Substitutions in a minibinder against GrdX

The target is the GrdX protein from Oceanospirillales.

Target sequence: MNRNILIITNNPMVEAKLAAYNQQFCDNYEQVLLTVRDKIHGGAKLVTHPLSGSVKPGETPYRSVAIDDIEDDLDMQSLSMIESAIDRLYTMTRHGCRQYSQTVMDDFQLIDYNLLLTGLESVMSSKSCKA

Starting binder sequence: QSEEEIREIRAEQLIEILVQMLRNQGYSESEIYEKAEAFAAAIEYGWENGVDTAKEFFKLMKEFIEAQ

Co-folded model of the target and the binder:
């Protein structure tokens, strides 16, 4: 229970539905990842994976990442993961990004939101058994 | 073509969410593979019956998981 969860997201659905969490809202996908990287350099640690699931050139315009917003020593695993995610983003978007209808954009918001929830549930889940 | 590609992208992402949910519940990788294949078939059935949004497929996913 020593987690200080901060959600860094550009997804309006996450902003609205997870208002109980501290959040930092970003303008776009790139700014989400760069903000996470800055936090990691300040001693924060990843709680959810910045690349989990959307490893394909799938081009979702939305990304949400939860971190433990602490000021500990630099976590090299978190740094490695976020640097890999940033490199992948630039590789996948070198030639531009796809344009989607609003219906498809809404779908990607919902998908990103649920991916975030599965990651949060993994960390906060049922490790305890009743004594 | 383009619409079909978008369907496939969304289907892959929905299946990935299912896989993560099942993994969180402690299913083995072989069990997860079999259930993911079954859910992929459910997505195709949904397309044939006018289901075409992530919202609708999440409803199907919840029902699918509850039946497991």
């Amino acid at each position: 229970m020593n987690r200080n969860i901060l959600i860094i997201t550009n997804n309006p659905m996450v902003e609205a539905k997870l208002a109980a969490y501290n959040q930092q809202f970003c303008d776009n996908y790139e700014q989400v990842l760069l903000t996470v990287r800055d936090k990691i350099h300040g001693g924060a640690k990843l709680v959810t994976h910045p690349l989990s699931g959307s490893v394909k050139p799938g081009e979702t315009p939305y990304r949400s990442v939860a971190i433990d917003d602490i000021e500990d020593d630099l976590d090299m695993q978190s740094l490695s993961m976020i640097e890999s995610a940033i490199d992948r983003l630039y590789t996948m978007t070198r030639h531009g990004c796809r344009q989607y209808s609003q219906t498809v954009m809404d779908d990607f918001q919902l998908i990103d939101y649920n991916l975030l929830l599965t990651g949060l549930e993994s960390v906060m889940s049922s490790k305890s058994c009743k004594a | 073509q383009s619409e079909e590609e978008i369907r496939e992208i969304r289907a892959e992402q929905l299946i990935e969410i299912l896989v993560q949910m099942l993994r969180n519940q402690g299913y083995s990788e072989s069990e997860i593979y079999e259930k993911a294949e079954a859910f992929a078939a459910a997505i195709e059935y949904g397309w044939e019956n006018g289901v075409d949004t992530a919202k609708e497929f999440f409803k199907l996913m919840k029902e699918f998981i509850e039946a497991q």

All structures and binding outcomes here are computed predictions, not laboratory measurements.

1. What does Gln13Met do in the binder's first helix, where the glutamine rests against target Phe108 and Ile111? The modelled interface improves over the starting design, and this mutant becomes the reference, the design on which further substitutions are made and judged. Methionine keeps both contacts and reaches target Val55, while binder Glu16 meets target Ser52. The wider packing may explain the gain.

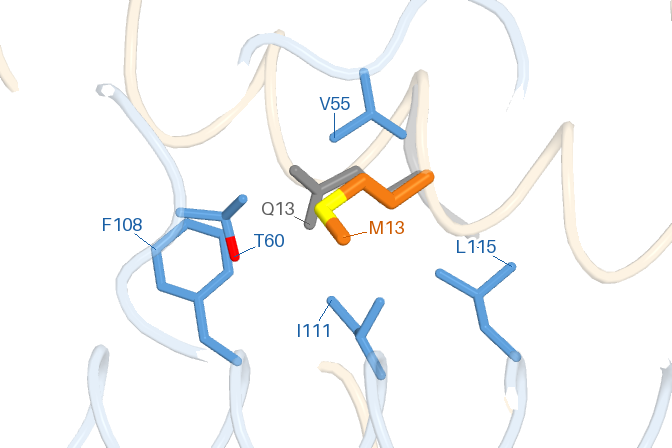
Gln13Met near target Val55, Phe108 and Ile111, with the old side chain gray, the new one orange and target residues blue. In every panel, a dashed line is a polar contact in that particular model; the discussion ignores those that don't recur across predictions.

2. How does Phe58Tyr fare in the third helix, where the ring lies against target Leu110, Ile111 and Asn114? It is predicted to diminish binding greatly. Tyrosine hydrogen-bonds to Asn114 but leaves Leu110 and Ile111, suggesting that a polar bond is poor compensation for nonpolar packing here.

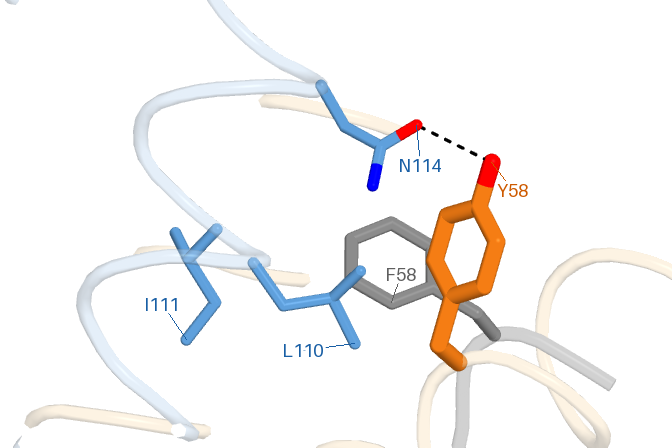
Phe58Tyr beside target Leu110, Ile111 and Asn114.

3. Binder Asn24, in the first helix, hydrogen-bonds to the backbone of target Thr118 and touches Ser122. What follows from Asn24Met? Predicted binding is about the same, so the reference stays. Methionine lies against target Glu121 and Ser122, which may offset the lost bond and a lost contact between binder Ile17 and target Ile111.

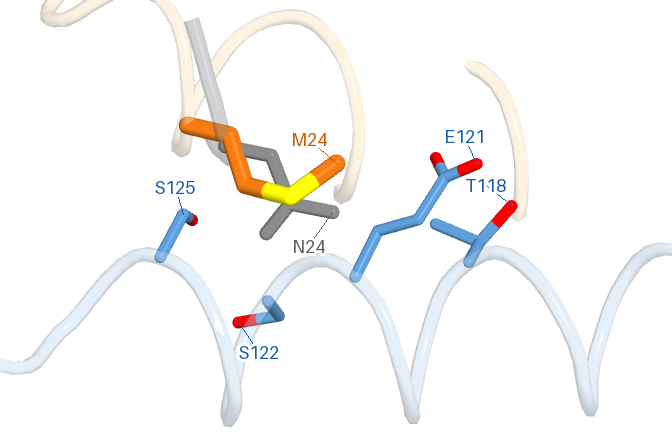
Asn24Met with target Thr118, Glu121 and Ser122.

4. What happens when Gln20Asn shortens a first-helix side chain that leans on target Thr118? The substitution is predicted to boost binding and is carried forward. Asparagine still touches Thr118 and now hydrogen-bonds to it, probably because the shorter chain places its amide at a more suitable distance.

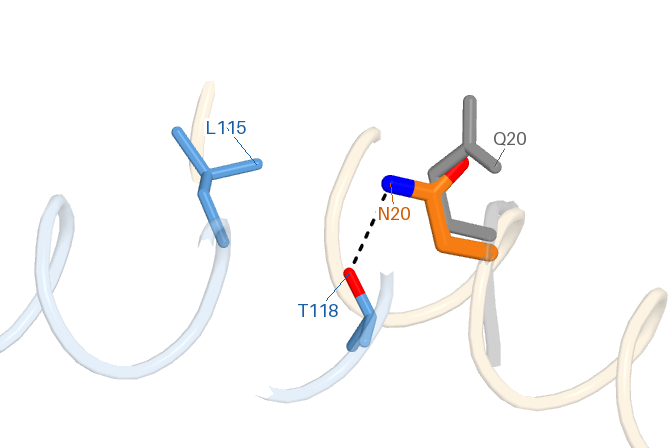
Gln20Asn near target Leu115 and Thr118.

5. In the third helix, binder Ala54 touches target Asp107 and Ile111, and its backbone hydrogen-bonds to Asp107. What does Ala54Leu bring? The modelled interface deteriorates sharply. The mutant cannot be placed reliably on the target, perhaps because leucine is too bulky for a spot where the backbone comes so close.

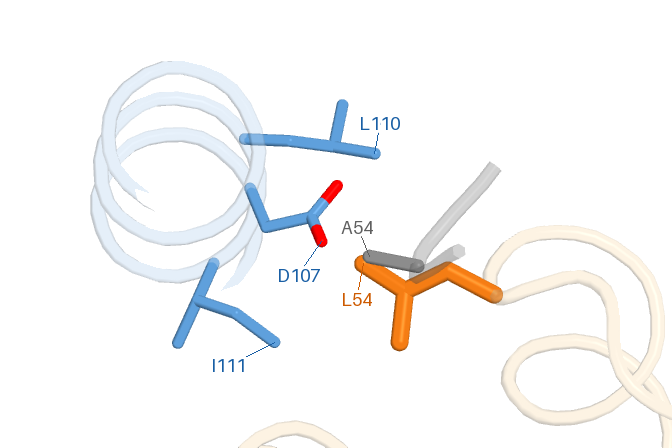
Ala54Leu with target Asp107, Leu110 and Ile111.

6. Does Gln1Asn matter at the binder's N-terminus, where glutamine touches and hydrogen-bonds to target Arg98? Predicted binding hardly moves, and the reference is kept. Asparagine makes no lasting contact with the target, so this bond from a presumably mobile chain end seems to contribute little.

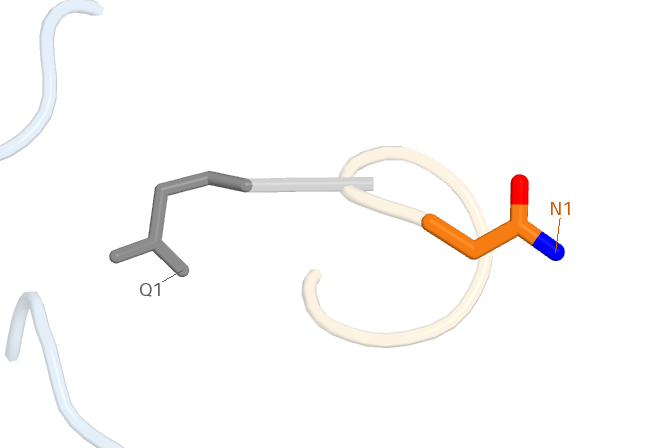
Gln1Asn, with the old binder laid onto the new pose and no target residue close enough to draw.

7. Binder Gly26 sits in a loop and has no stable contact with the target. What is the effect of Gly26Val? Predicted binding diminishes steeply, and no dependable bound arrangement emerges. Interface contacts do not explain this; the loop may need backbone angles that glycine adopts easily and valine resists.

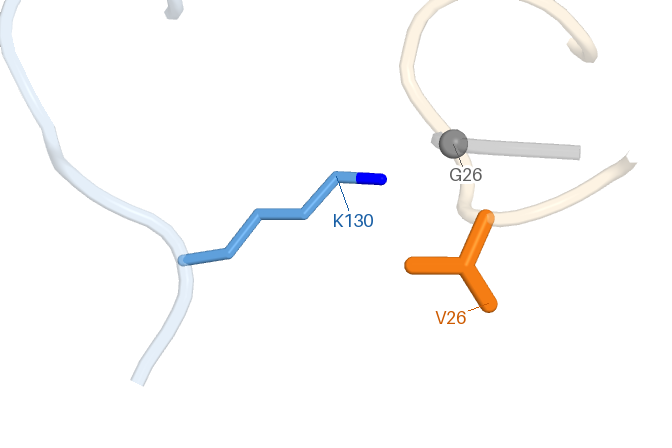
Gly26Val laid onto the earlier design's pose, near target Lys130.

8. What comes of Arg10Gly, given that this first-helix arginine lies along target Asp107, Phe108 and Ile111 and forms a salt bridge with Asp107? The modelled interface deteriorates severely. Glycine only grazes Ile111. Packing and charge pairing vanish together, and glycine may also loosen the helix, so this mutant alone cannot separate the causes.

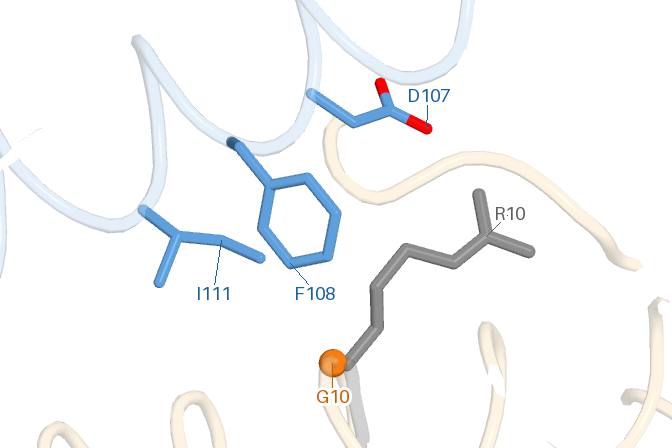
Arg10Gly beside target Asp107, Phe108 and Ile111.

9. And what of Arg10Leu, which replaces the same arginine over target Asp107, Phe108 and Ile111? Predicted binding holds level, and arginine stays in the reference. Leucine touches Phe108. Binder Leu14 gains contact with target Ile111, and binder Glu16 settles against target Ser54 while losing its bond to the Gly53 backbone. The salt bridge appears dispensable if a helix-friendly side chain supplies some packing.

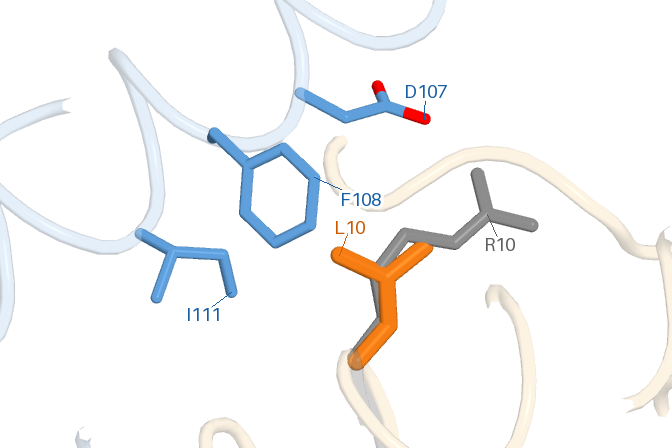
Arg10Leu beside target Asp107, Phe108 and Ile111.

10. What does Ala54Arg do by placing a positive charge where alanine nestles against target Asp107 and Ile111? It is predicted to diminish binding drastically, and the binder's placement becomes uncertain. Arginine could in principle pair with aspartate, but its sharing leucine's fate points to lack of room as the likely problem.

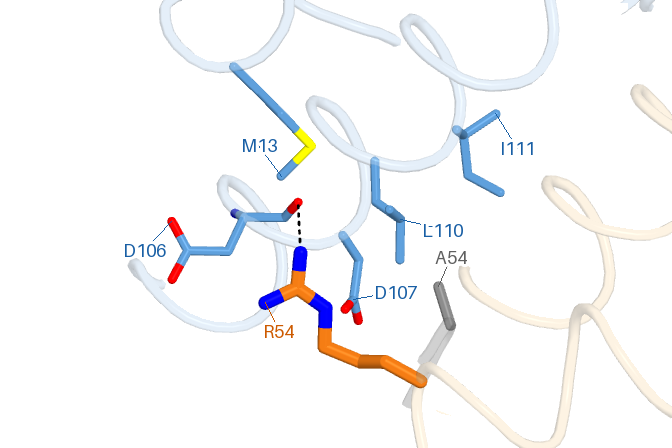
Ala54Arg with target Asp106, Asp107, Leu110 and Ile111.

11. Binder Glu16, in the first helix, hydrogen-bonds to the target loop at Ser52, Gly53 and Ser54 and also touches Leu115. How does Glu16Pro turn out? The modelled interface deteriorates greatly. Proline retains only a contact with Ser52, although binder Asn24 gains a bond to target Ser122. Both the lost loop bonds and proline's tendency to disrupt helices are plausible causes.

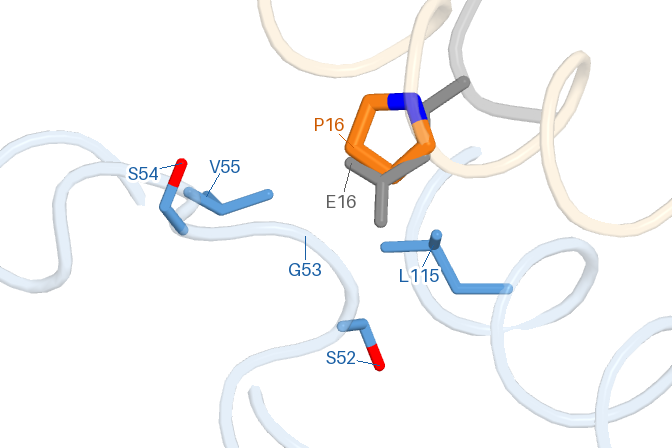
Glu16Pro near target Ser52, Gly53, Ser54 and Leu115.

12. What results from Ile9Gly in the first helix, where isoleucine contacts target Glu59 and Phe108? Binding is predicted to diminish by a wide margin. Glycine merely brushes Glu59. Binder Met13 and Glu16 gain packing against target Ser54, but binder Ile6 leaves target Val104, Arg10 loses its packing with target Asp107, and Glu16 its bond to target Gly53. A gap over Phe108 and a more flexible helix could account for this rearrangement.

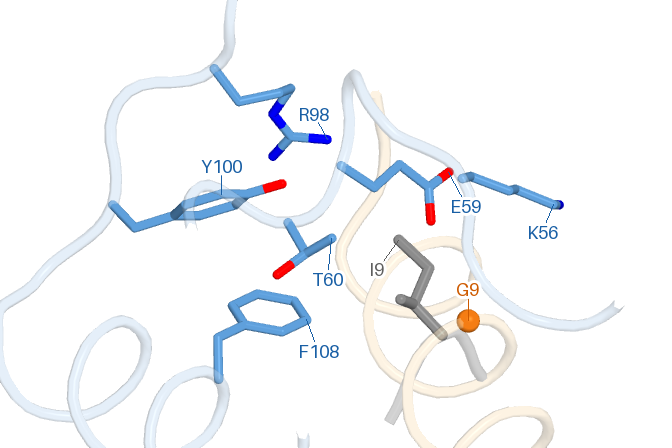
Ile9Gly with target Glu59, Tyr100 and Phe108.

13. Binder Ile17 faces target Ile111, Asn114 and Leu115 from the first helix. What does Ile17Val change? The modelled interface improves, making this mutant the new reference. Valine keeps Asn114 and Leu115, while binder Leu14 takes over the contact with Ile111. The smaller side chain may let the helix seat more comfortably.

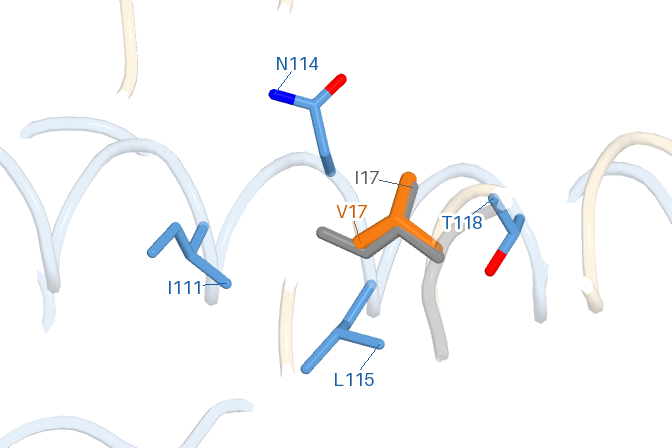
Ile17Val beside target Ile111, Asn114 and Leu115.

14. How does the same trimming play out with Ile6Val, early in the first helix against target Tyr100 and Val104? The modelled interface is essentially unchanged, and the substitution is not adopted. Valine reaches the same partners, so isoleucine's extra carbon seems unimportant here.

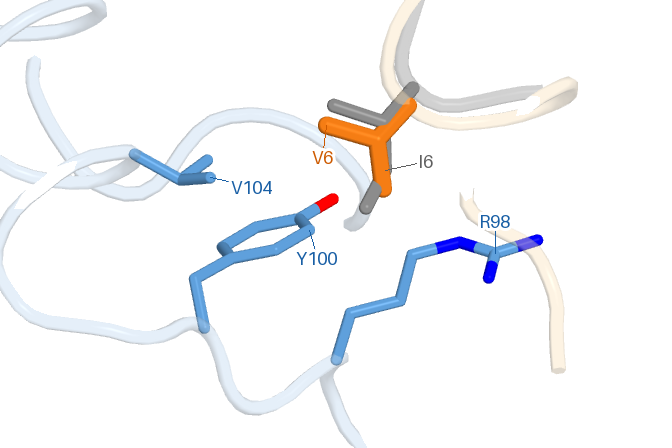
Ile6Val near target Tyr100 and Val104.

15. Does Tyr27Phe make a difference at a binder loop position with no persistent target contact? Predicted binding stays much as it was, as does the reference. Phenylalanine does not engage the target either, and the missing hydroxyl probably has no role in the interface.

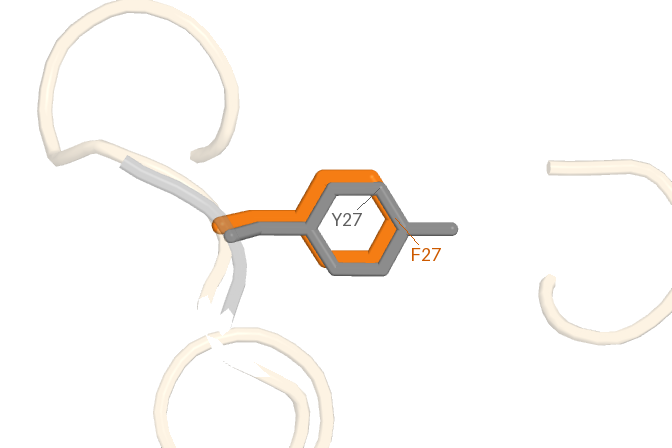
Tyr27Phe, with no target residue near enough to draw.

16. What about Ile9Lys, which introduces a positive charge where isoleucine meets target Glu59 and Phe108? The modelled interface deteriorates. Lysine touches Glu59 without forming a salt bridge and loses Phe108. Glycine also loses that ring, which suggests that covering it is the main job of position 9.

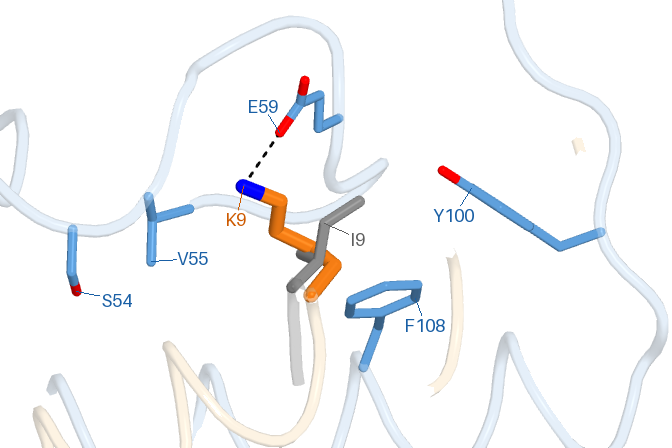
Ile9Lys with target Glu59, Tyr100 and Phe108.

17. Binder Gln25 ends the first helix without any regular contact with the target. What does Gln25Lys do? It leaves predicted binding about level and is not kept. Lysine likewise finds no steady partner, so the added charge presumably faces solvent.

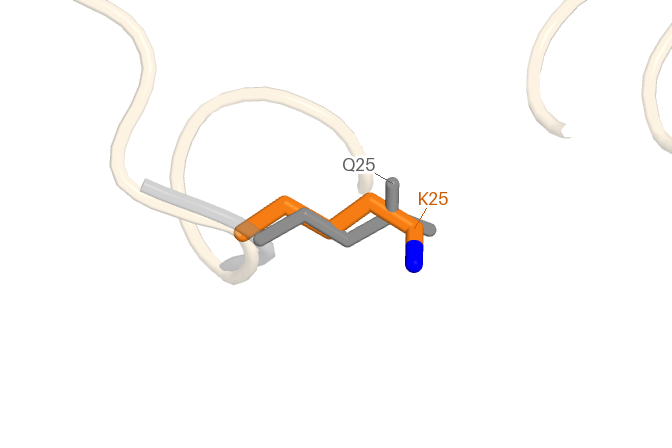
Gln25Lys, with no target residue within drawing distance.

18. How does Asn24Glu fare, replacing the amide that bonds to the target's Thr118 backbone and touches Ser122? It is predicted to diminish binding. Glutamate keeps only the Ser122 contact. Since methionine gives up the same bond without penalty, the cause may be repulsion from nearby target Glu121 or a lack of compensating packing.

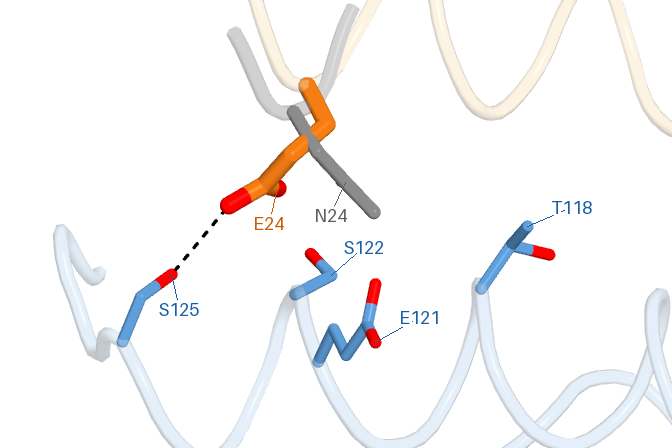
Asn24Glu near target Thr118, Glu121 and Ser122.

19. Binder Met13 now lies against target Thr60, Phe108 and Ile111. What happens when Met13Gln restores the starting residue? Predicted binding is little changed, so methionine remains. Glutamine contacts target Ser54, Val55, Phe108 and Ile111. Binder Gln1 gains packing with target Arg98, and binder Glu16 with Ser54, though its bond to target Gly53 goes. Methionine's earlier advantage apparently depends on context, perhaps because glutamine now reaches Val55 itself.

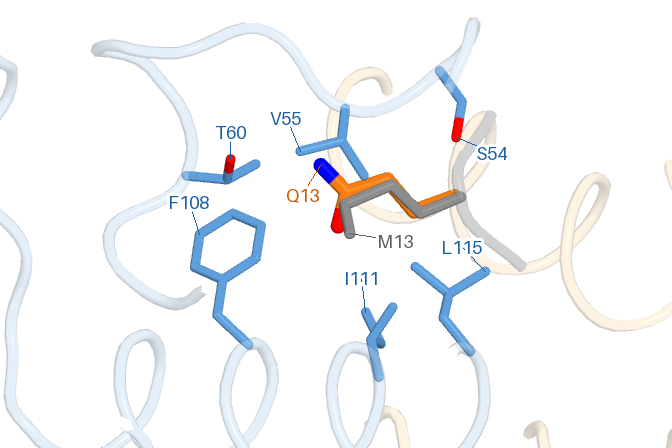
Met13Gln with target Val55, Thr60, Phe108 and Ile111.

The best design overall carries Gln13Met/Ile17Val/Gln20Asn. Its interface is modelled with confidence and improves greatly on that of the starting binder.

Final binder sequence: QSEEEIREIRAEMLIEVLVNMLRNQGYSESEIYEKAEAFAAAIEYGWENGVDTAKEFFKLMKEFIEAQ

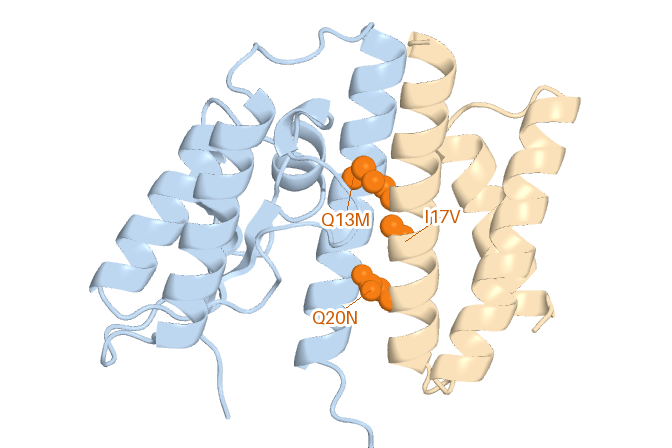
The whole final complex, with the target pale blue, the binder pale orange and side chains that differ from the start as orange spheres.

What does GrdX want from a binder? The predictions favor a first helix that covers target Phe108, Ile111 and Leu115 with well-fitted side chains: nonpolar isoleucine at 9, arginine or leucine at 10, methionine or, in the final context, glutamine at 13, and compact valine at 17. Isoleucine or valine serves at 6. Alongside this packing, they favor binder Glu16 bonding to the target's Ser52–Ser54 loop, Asn20 bonding to target Thr118, and uncharged asparagine or methionine at 24. From the third helix, they favor small Ala54 against target Asp107 and Phe58 over target Leu110 and Ile111.

The predictions disfavor bulk at binder position 54, a ring hydroxyl at 58, lysine at 9, glutamate at 24, glycine or proline at the helical contact positions tested, and valine in place of loop Gly26. The substitutions tried at binder positions 1, 25 and 27 make little predicted difference.